# Side-chain replacements in a minibinder against a Silvibacterium Hpt domain

The target was an Hpt domain-containing protein from Silvibacterium, possibly a single domain of it.

Target sequence: MTDPTAQEKIAQALRGIWISSRATLEERISVLTQAGQALAAGTLDDSLRQQAESAAHKLAGVLGTFGMPRGSALASQLEQALGNEKSNDRHAEVQQWLVELREEMAAQDRRCA

The site was mostly helical. It included nonpolar target residues such as Ile10, Leu14 and Ile17, the polar Ser20, the charged Arg28, and a second stretch around Val62 and Thr65. The binder had 70 residues in three helices, the first two facing the target.

Starting binder: MSEKEKLINELAELFENIVKIMKKNGSFDKEIIEIIVEELIKEAKKVGDDDYTDELKKQYGEAIKKVENQ

All structures and binding effects described here were computed, and none was measured. Each mutant was built from and compared with the reference, meaning the best design up to that point. Replacements always refer to the binder.

## Leu11Asp and Glu43Ser

Leu11 in helix 1 rested against target Ile10, and Glu43 in helix 2 against target Ala13. Predicted affinity after Leu11Asp and Glu43Ser stood below that of the reference, and both were dropped. No reliable bound arrangement emerged. A carboxylate beside nonpolar target Ile10 was a plausible cost, though the two replacements were not separated.

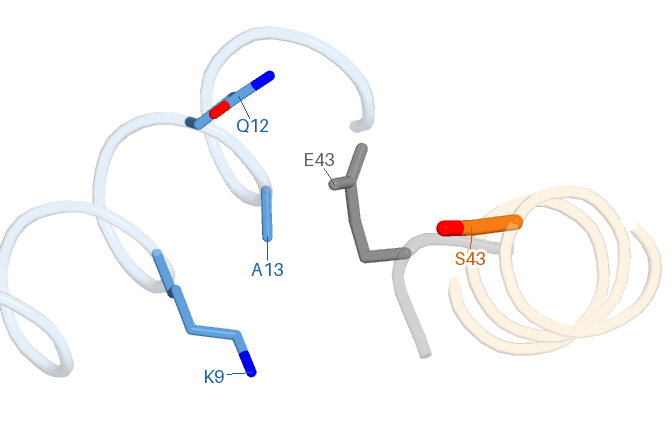
Glu43Ser, with the old side chain in gray, the new one in orange, and target Lys9, Gln12 and Ala13 in blue. Here and below, any dashes link polar atoms that lie close in one sampled model; some don't hold up in repeat predictions, and the text doesn't count them.

## Asp29Phe

Asp29, in the binder loop before helix 2, formed a salt bridge with target Arg28. This mutant carried Asp29Phe, which greatly worsened modelled binding and was discarded. The binder could not be placed with confidence. This lone replacement suggested that the charge pair mattered, that the loop could not accommodate a bulky ring, or both.

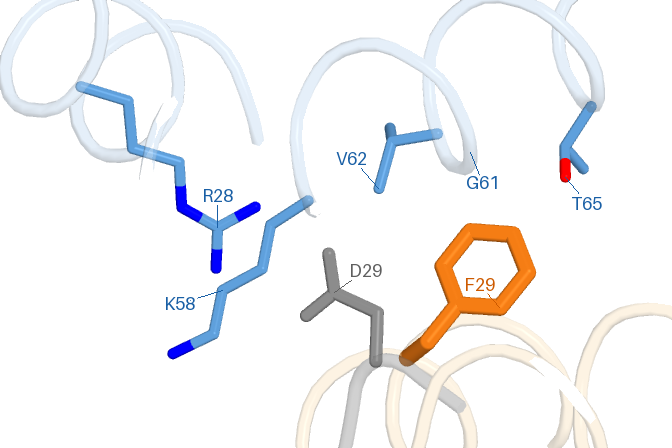
Asp29Phe with target Arg28, Lys58, Val62 and Thr65.

## Leu7Trp and Glu39Arg

Leu7 in helix 1 touched target Ala6 and Lys9. Glu39 in helix 2 lay across target Gly16 and Ile17 and hydrogen-bonded to target Ser20. Placed in the reference, Leu7Trp and Glu39Arg seemed unfavorable to predicted binding, and neither was kept. Both new side chains retained the packing partners, but the hydrogen bond disappeared. Arginine cannot accept a hydrogen bond as glutamate does, which may explain the decline, although tryptophan's bulk could also have contributed.

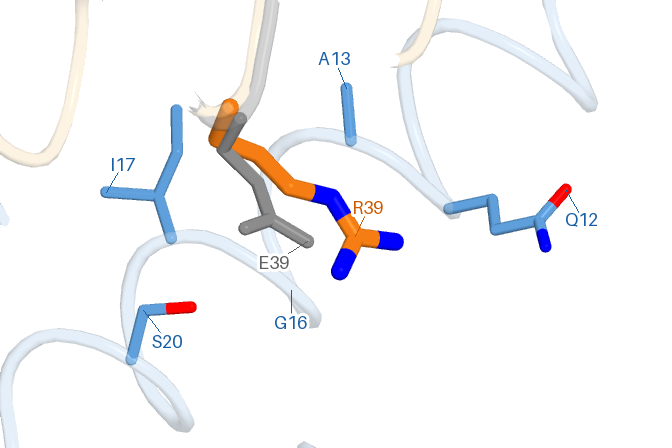
Glu39Arg with target Gly16, Ile17 and Ser20.

## Met22Asn and Ser27Glu

Met22 in helix 1 leaned on target Thr65, while the binder's loop residue Ser27 grazed target His57, Lys58 and Gly61. Met22Asn and Ser27Glu were notable for severely impairing computed binding, so the reference stayed. The complex was too uncertain to show contacts. Trading a long, flexible methionine for a short amide may have removed useful packing.

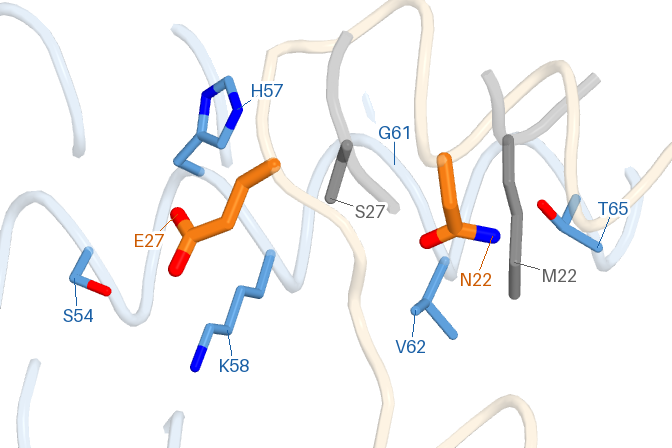
Ser27Glu and Met22Asn with target His57, Lys58, Gly61 and Thr65.

## Glu31Tyr and Ile35Thr

In helix 2, Glu31 paired with the charge of target Arg28, and Ile35 covered target Ser20 and Ser21. In the prediction, Glu31Tyr and Ile35Thr rendered the binder far less sticky toward the target, and both were set aside. No dependable pose was found. Tyrosine lacks the negative charge and threonine offers less nonpolar surface, so either could have been responsible.

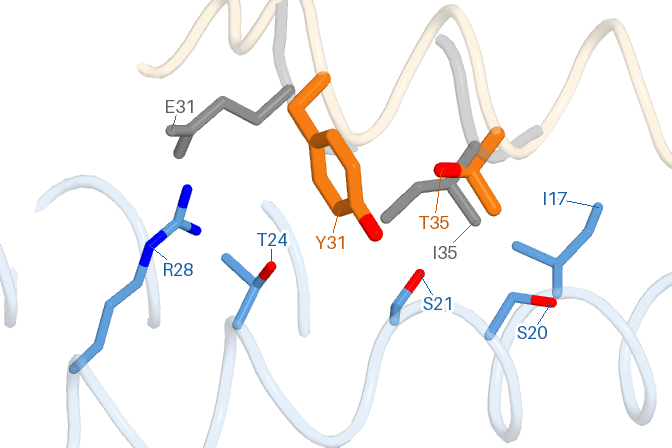
Ile35Thr and Glu31Tyr with target Ser20, Ser21, Thr24 and Arg28.

## Leu11Val and Ile21Gly

Along helix 1, Leu11 met target Ile10 and Ile21 met target Thr65. In this binder, Leu11Val and Ile21Gly sharply reduced expected binding and were not retained. The binding geometry was unresolved. Both replacements removed packing surface, and glycine probably also loosened the helix.

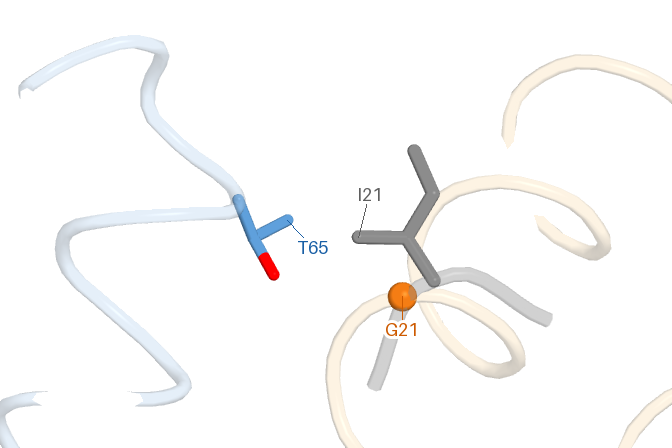
Ile21Gly with target Thr65.

## Leu7Pro and Ile35His

Leu7 in helix 1 sat against target Ala6 and Lys9, and Ile35 in helix 2 against target Ser20 and Ser21. Computed affinity after Leu7Pro and Ile35His stood far below that of the reference, which remained the starting design. There was no trustworthy complex to inspect. Proline lacks the backbone amide hydrogen that a helix uses and may have distorted helix 1, while histidine may have fitted poorly in place of isoleucine.

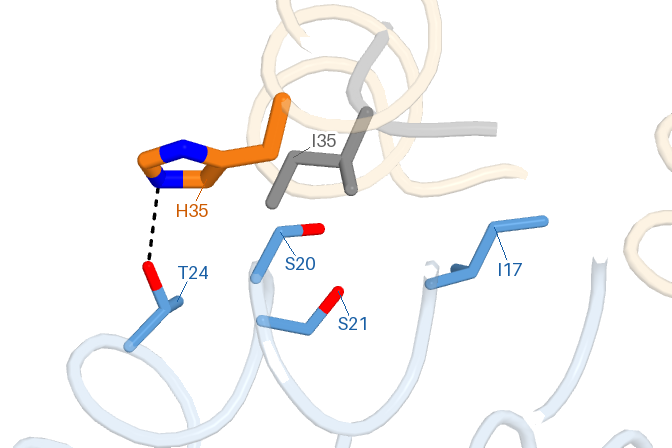
Ile35His with target Ile17, Ser20, Ser21 and Thr24.

## Leu7Ile and Glu10Ala

In helix 1, Leu7 contacted target Ala6 and Lys9, and Glu10 only brushed target Thr2, Ala6 and Ile10. This mutant carried Leu7Ile and Glu10Ala, which improved predicted binding and made it the new reference. Ile7 kept the same partners, Ala10 settled against target Ile10, and binder Glu3 gained packing with target Thr5. A small, helix-favoring alanine probably suited this nonpolar patch better than a charge, though its share of the gain was not isolated.

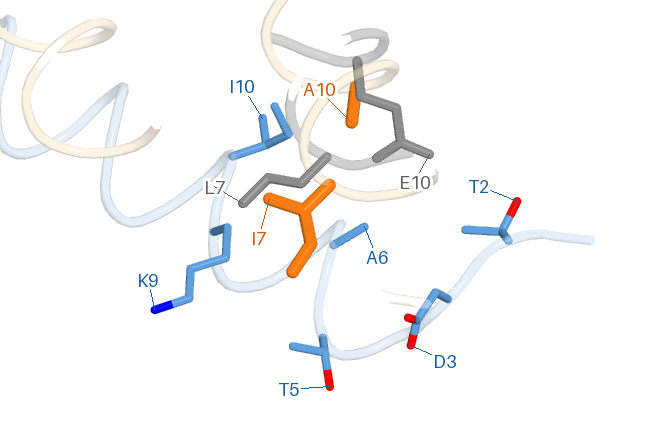
Leu7Ile and Glu10Ala with target Thr5, Ala6, Lys9 and Ile10.

## Glu3Ala, Leu14Phe and Glu43Gln

In helix 1, Glu3 touched and hydrogen-bonded to target Thr5 near the like charge of target Asp3, and binder Leu14 contacted target Ile10 and Leu14. Glu43 in helix 2 met target Ala13. Together, Glu3Ala, Leu14Phe and Glu43Gln appeared unfavorable to modelled binding and were dropped.

Ala3 had no lasting target contact, Phe14 shifted to target Leu14 and Ile17, and Gln43 stayed on target Ala13. Binder Leu11 gained contact with target Ile10, but binder Glu39 lost its hydrogen bond and packing with target Ser20. The larger ring may have nudged the binder out of position.

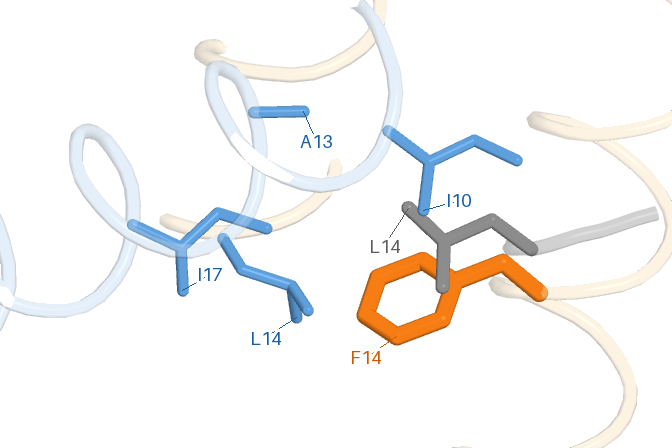
Leu14Phe with target Ile10, Ala13, Leu14 and Ile17.

## Ile8Ala, Val37Leu and Glu68Asp

Ile8, Val37 and Glu68, in binder helices 1, 2 and 3 respectively, had no persistent contact with the target. Ile8Ala, Val37Leu and Glu68Asp merited a look because they impaired predicted binding. None was kept. The new residues also stayed off the target, yet binder Glu31 lost its packing with target Thr24. A change within the binder's own fold was a possible cause.

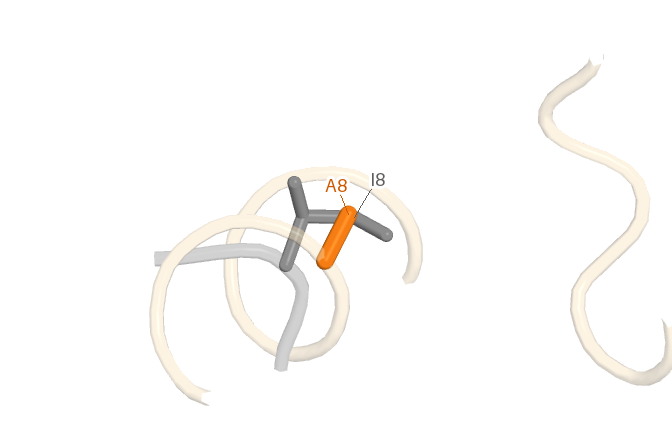
Ile8Ala, with no target residue near enough to be drawn.

## Glu3Asn, Ala10Gly and Leu40Pro

In helix 1, Glu3 bonded to target Thr5 and Ala10 touched target Ile10, while Leu40 in helix 2 skimmed target Ala13. Glu3Asn, Ala10Gly and Leu40Pro left the modelled binder much less sticky, and the reference held. Its placement on the target was uncertain. Glycine and proline both destabilize helices, so both binding helices may have suffered.

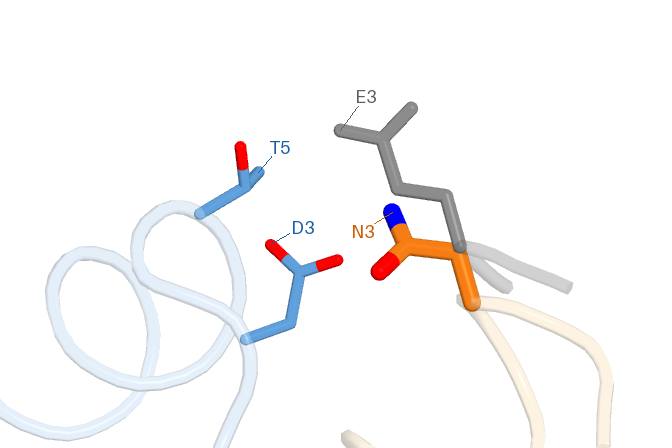
Glu3Asn with target Asp3 and Thr5.

## Ile32His and Ile35Gln

In helix 2, Ile32 spanned target Thr24 and Val62, and Ile35 lay over target Ser20 and Ser21. In this binder, Ile32His and Ile35Gln greatly reduced computed binding and were rejected. No convincing complex resulted. Polar groups are costly to bury without hydrogen-bond partners, which probably made them poor substitutes here.

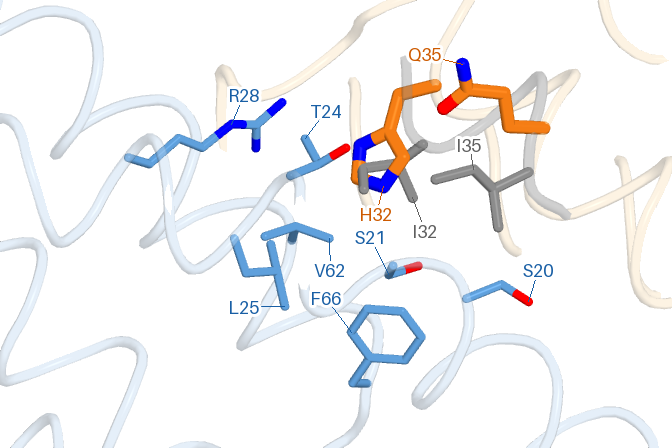
Ile32His and Ile35Gln, overlaid on the reference pose, with target Ser20, Ser21, Thr24 and Val62.

## Ile18Val

Ile18 in helix 1 made only glancing contact with target Thr65. Predicted affinity after Ile18Val stood below that of the reference, so isoleucine stayed. Valine touched the same residue just as lightly, and the contacts did not explain the loss. Removing one carbon may have left the packing looser.

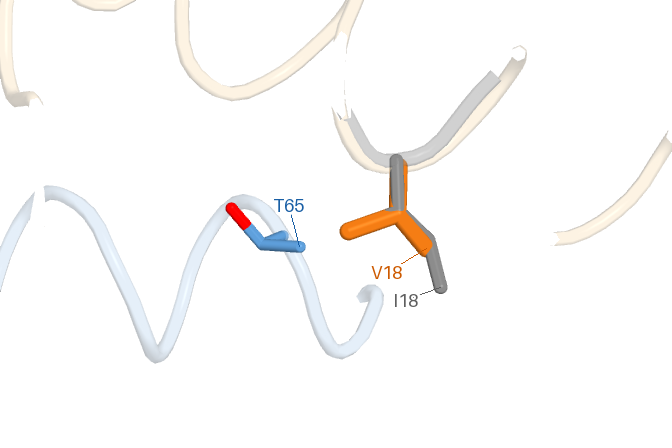
Ile18Val with target Thr65.

## Lys6Asp and Ala10Leu

In helix 1, Lys6 lay against target Asp3, and Ala10 against target Ile10. This mutant combined Lys6Asp and Ala10Leu, which worsened expected binding and were not carried forward. Leu10 reached target Ala6 as well as Ile10, and binder Leu11 gained contact with target Ile10. However, Asp6 made no stable target contact, and binder Glu3 lost its packing with target Thr5. Repulsion from target Asp3, or crowding by leucine, may have outweighed the added packing.

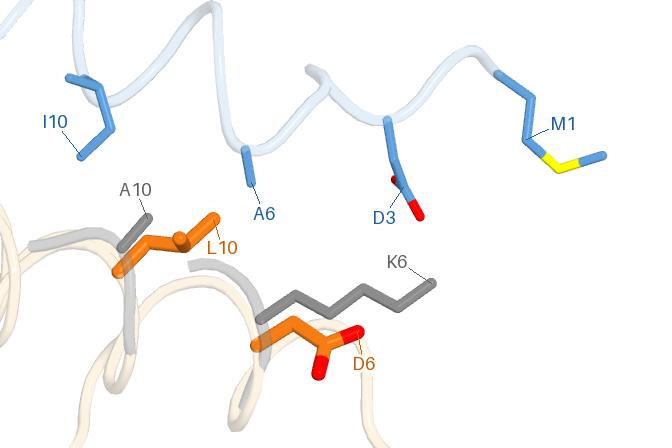
Ala10Leu and Lys6Asp with target Asp3, Ala6 and Ile10.

## Ile18Leu and Glu43Arg

Ile18 in helix 1 scarcely reached target Thr65, and Glu43 in helix 2 rested on target Ala13. Placed in the reference, Ile18Leu and Glu43Arg seemed favorable to predicted binding, and both were adopted.

Leu18 nestled against target Leu14 and Thr65. Arg43 kept the contact with target Ala13 and hydrogen-bonded to the backbone of target Gln12. Binder Glu31 and Glu39 lost packing with target Thr24 and Ser20, respectively. Leucine branches farther from the backbone than isoleucine or valine and may have filled the space better, though the arginine could equally have helped.

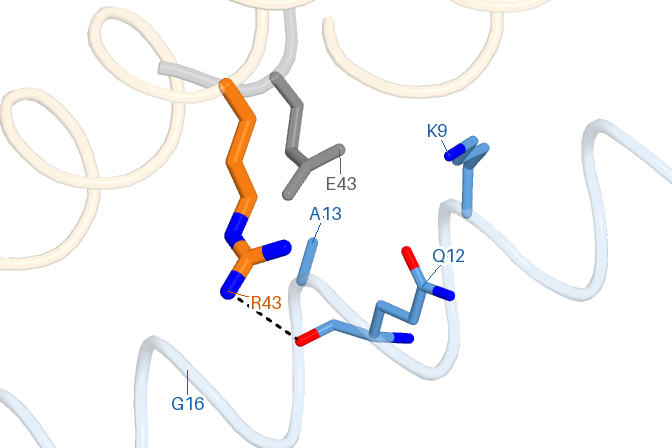
Glu43Arg with target Lys9, Gln12, Ala13 and Gly16.

## Glu31Leu and Glu39Met

In helix 2, Glu31 formed a salt bridge with target Arg28, and Glu39 covered target Gly16 and Ile17 while bonding to target Ser20. Glu31Leu and Glu39Met were instructive because they badly impaired modelled binding, so both glutamates stayed. The mutant had no well-defined position on the target. These nonpolar side chains presumably could not make up for the salt bridge and hydrogen bond.

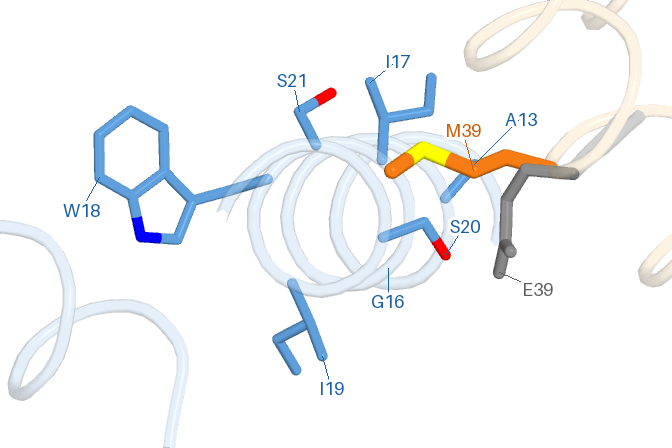
Glu39Met, overlaid on the reference pose, with target Gly16, Ile17 and Ser20.

## Glu3Lys, Ile21Lys and Ala63Thr

In helix 1, Glu3 bonded to target Thr5 close to target Asp3, and Ile21 touched target Thr65. Ala63 in helix 3 had no regular target partner. Glu3Lys, Ile21Lys and Ala63Thr rendered the binder stickier in the prediction, and this mutant became the reference.

Lys3 only grazed target Thr5, and Thr63 stayed off the interface. Lys21 kept the packing with target Thr65 and hydrogen-bonded to its backbone. Binder Asn25 gained hydrogen bonds to target Thr65 and the backbone of target Gly61, against which it also packed. These bonds and relief of the repulsion from target Asp3 were both plausible contributors.

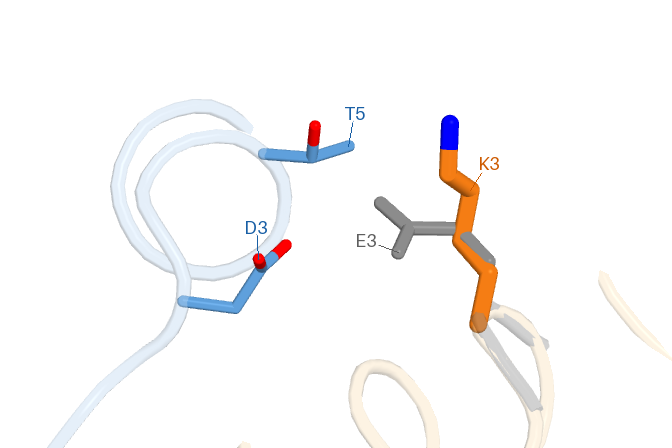
Glu3Lys with target Asp3 and Thr5.

## Lys57Tyr

Lys57 in binder helix 3 had no sustained contact with the target. In this binder, Lys57Tyr boosted computed binding and was kept. Tyrosine had no such contact either, so the interface offered no explanation. An indirect effect on the helical bundle was possible.

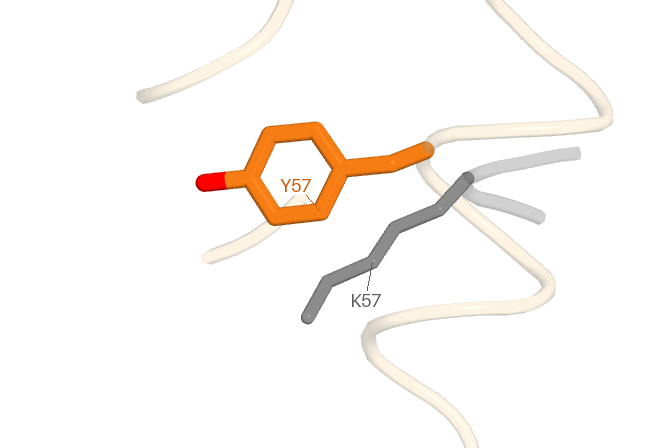
Lys57Tyr, with no target residue near enough to be drawn.

## The resulting design

The Lys57Tyr mutant was the best overall, with a confidently modelled interface and predicted binding far better than at the start. It carried Glu3Lys, Leu7Ile, Glu10Ala, Ile18Leu, Ile21Lys, Glu43Arg, Lys57Tyr and Ala63Thr.

Final binder: MSKKEKIINALAELFENLVKKMKKNGSFDKEIIEIIVEELIKRAKKVGDDDYTDELYKQYGETIKKVENQ

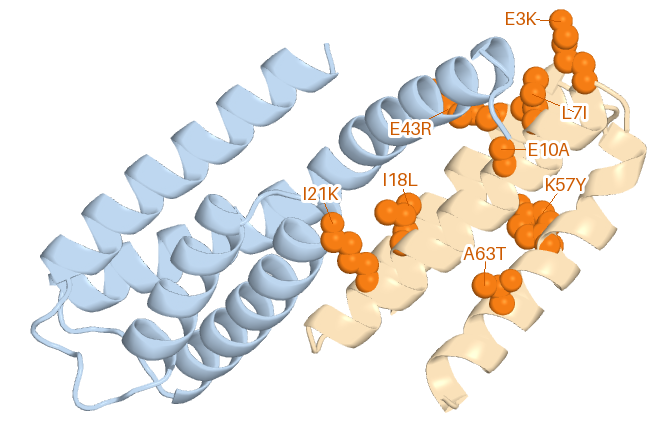
The whole final complex, with the target in pale blue, the binder in pale orange, and side chains that differ from the start as orange spheres.

## What this target wants from a binder

On helix 1, the predictions favored small to medium aliphatic side chains: Ile7 against target Lys9, and Ala10, Leu14 and Leu18 over the target's Ile10 and Leu14. Around target Thr65, they favored packing from binder Lys21 and Met22, with hydrogen bonds from Lys21 and Asn25.

In the loop and helix 2, they favored acidic Asp29 and Glu31 facing target Arg28, and a hydrogen-bond acceptor, Glu39, facing target Ser20. Binder Ile32, Ile35 and Ile36 supplied nonpolar cover for target Ile17, Ser20, Ser21, Thr24 and Val62. Binder Arg43 lay against target Ala13, although its bond to target Gln12 was absent from the final model.

The predictions disfavored mutants that removed those three acids, put glycine or proline in the binding helices, made positions 11, 22, 32 or 35 polar, or brought bulkier side chains to positions 7, 10 or 14. Negative charge near target Asp3 also looked best avoided. Only Asp29Phe, Ile18Val and Lys57Tyr were tested alone, so the other preferences were inferred from combined replacements and modelled contacts.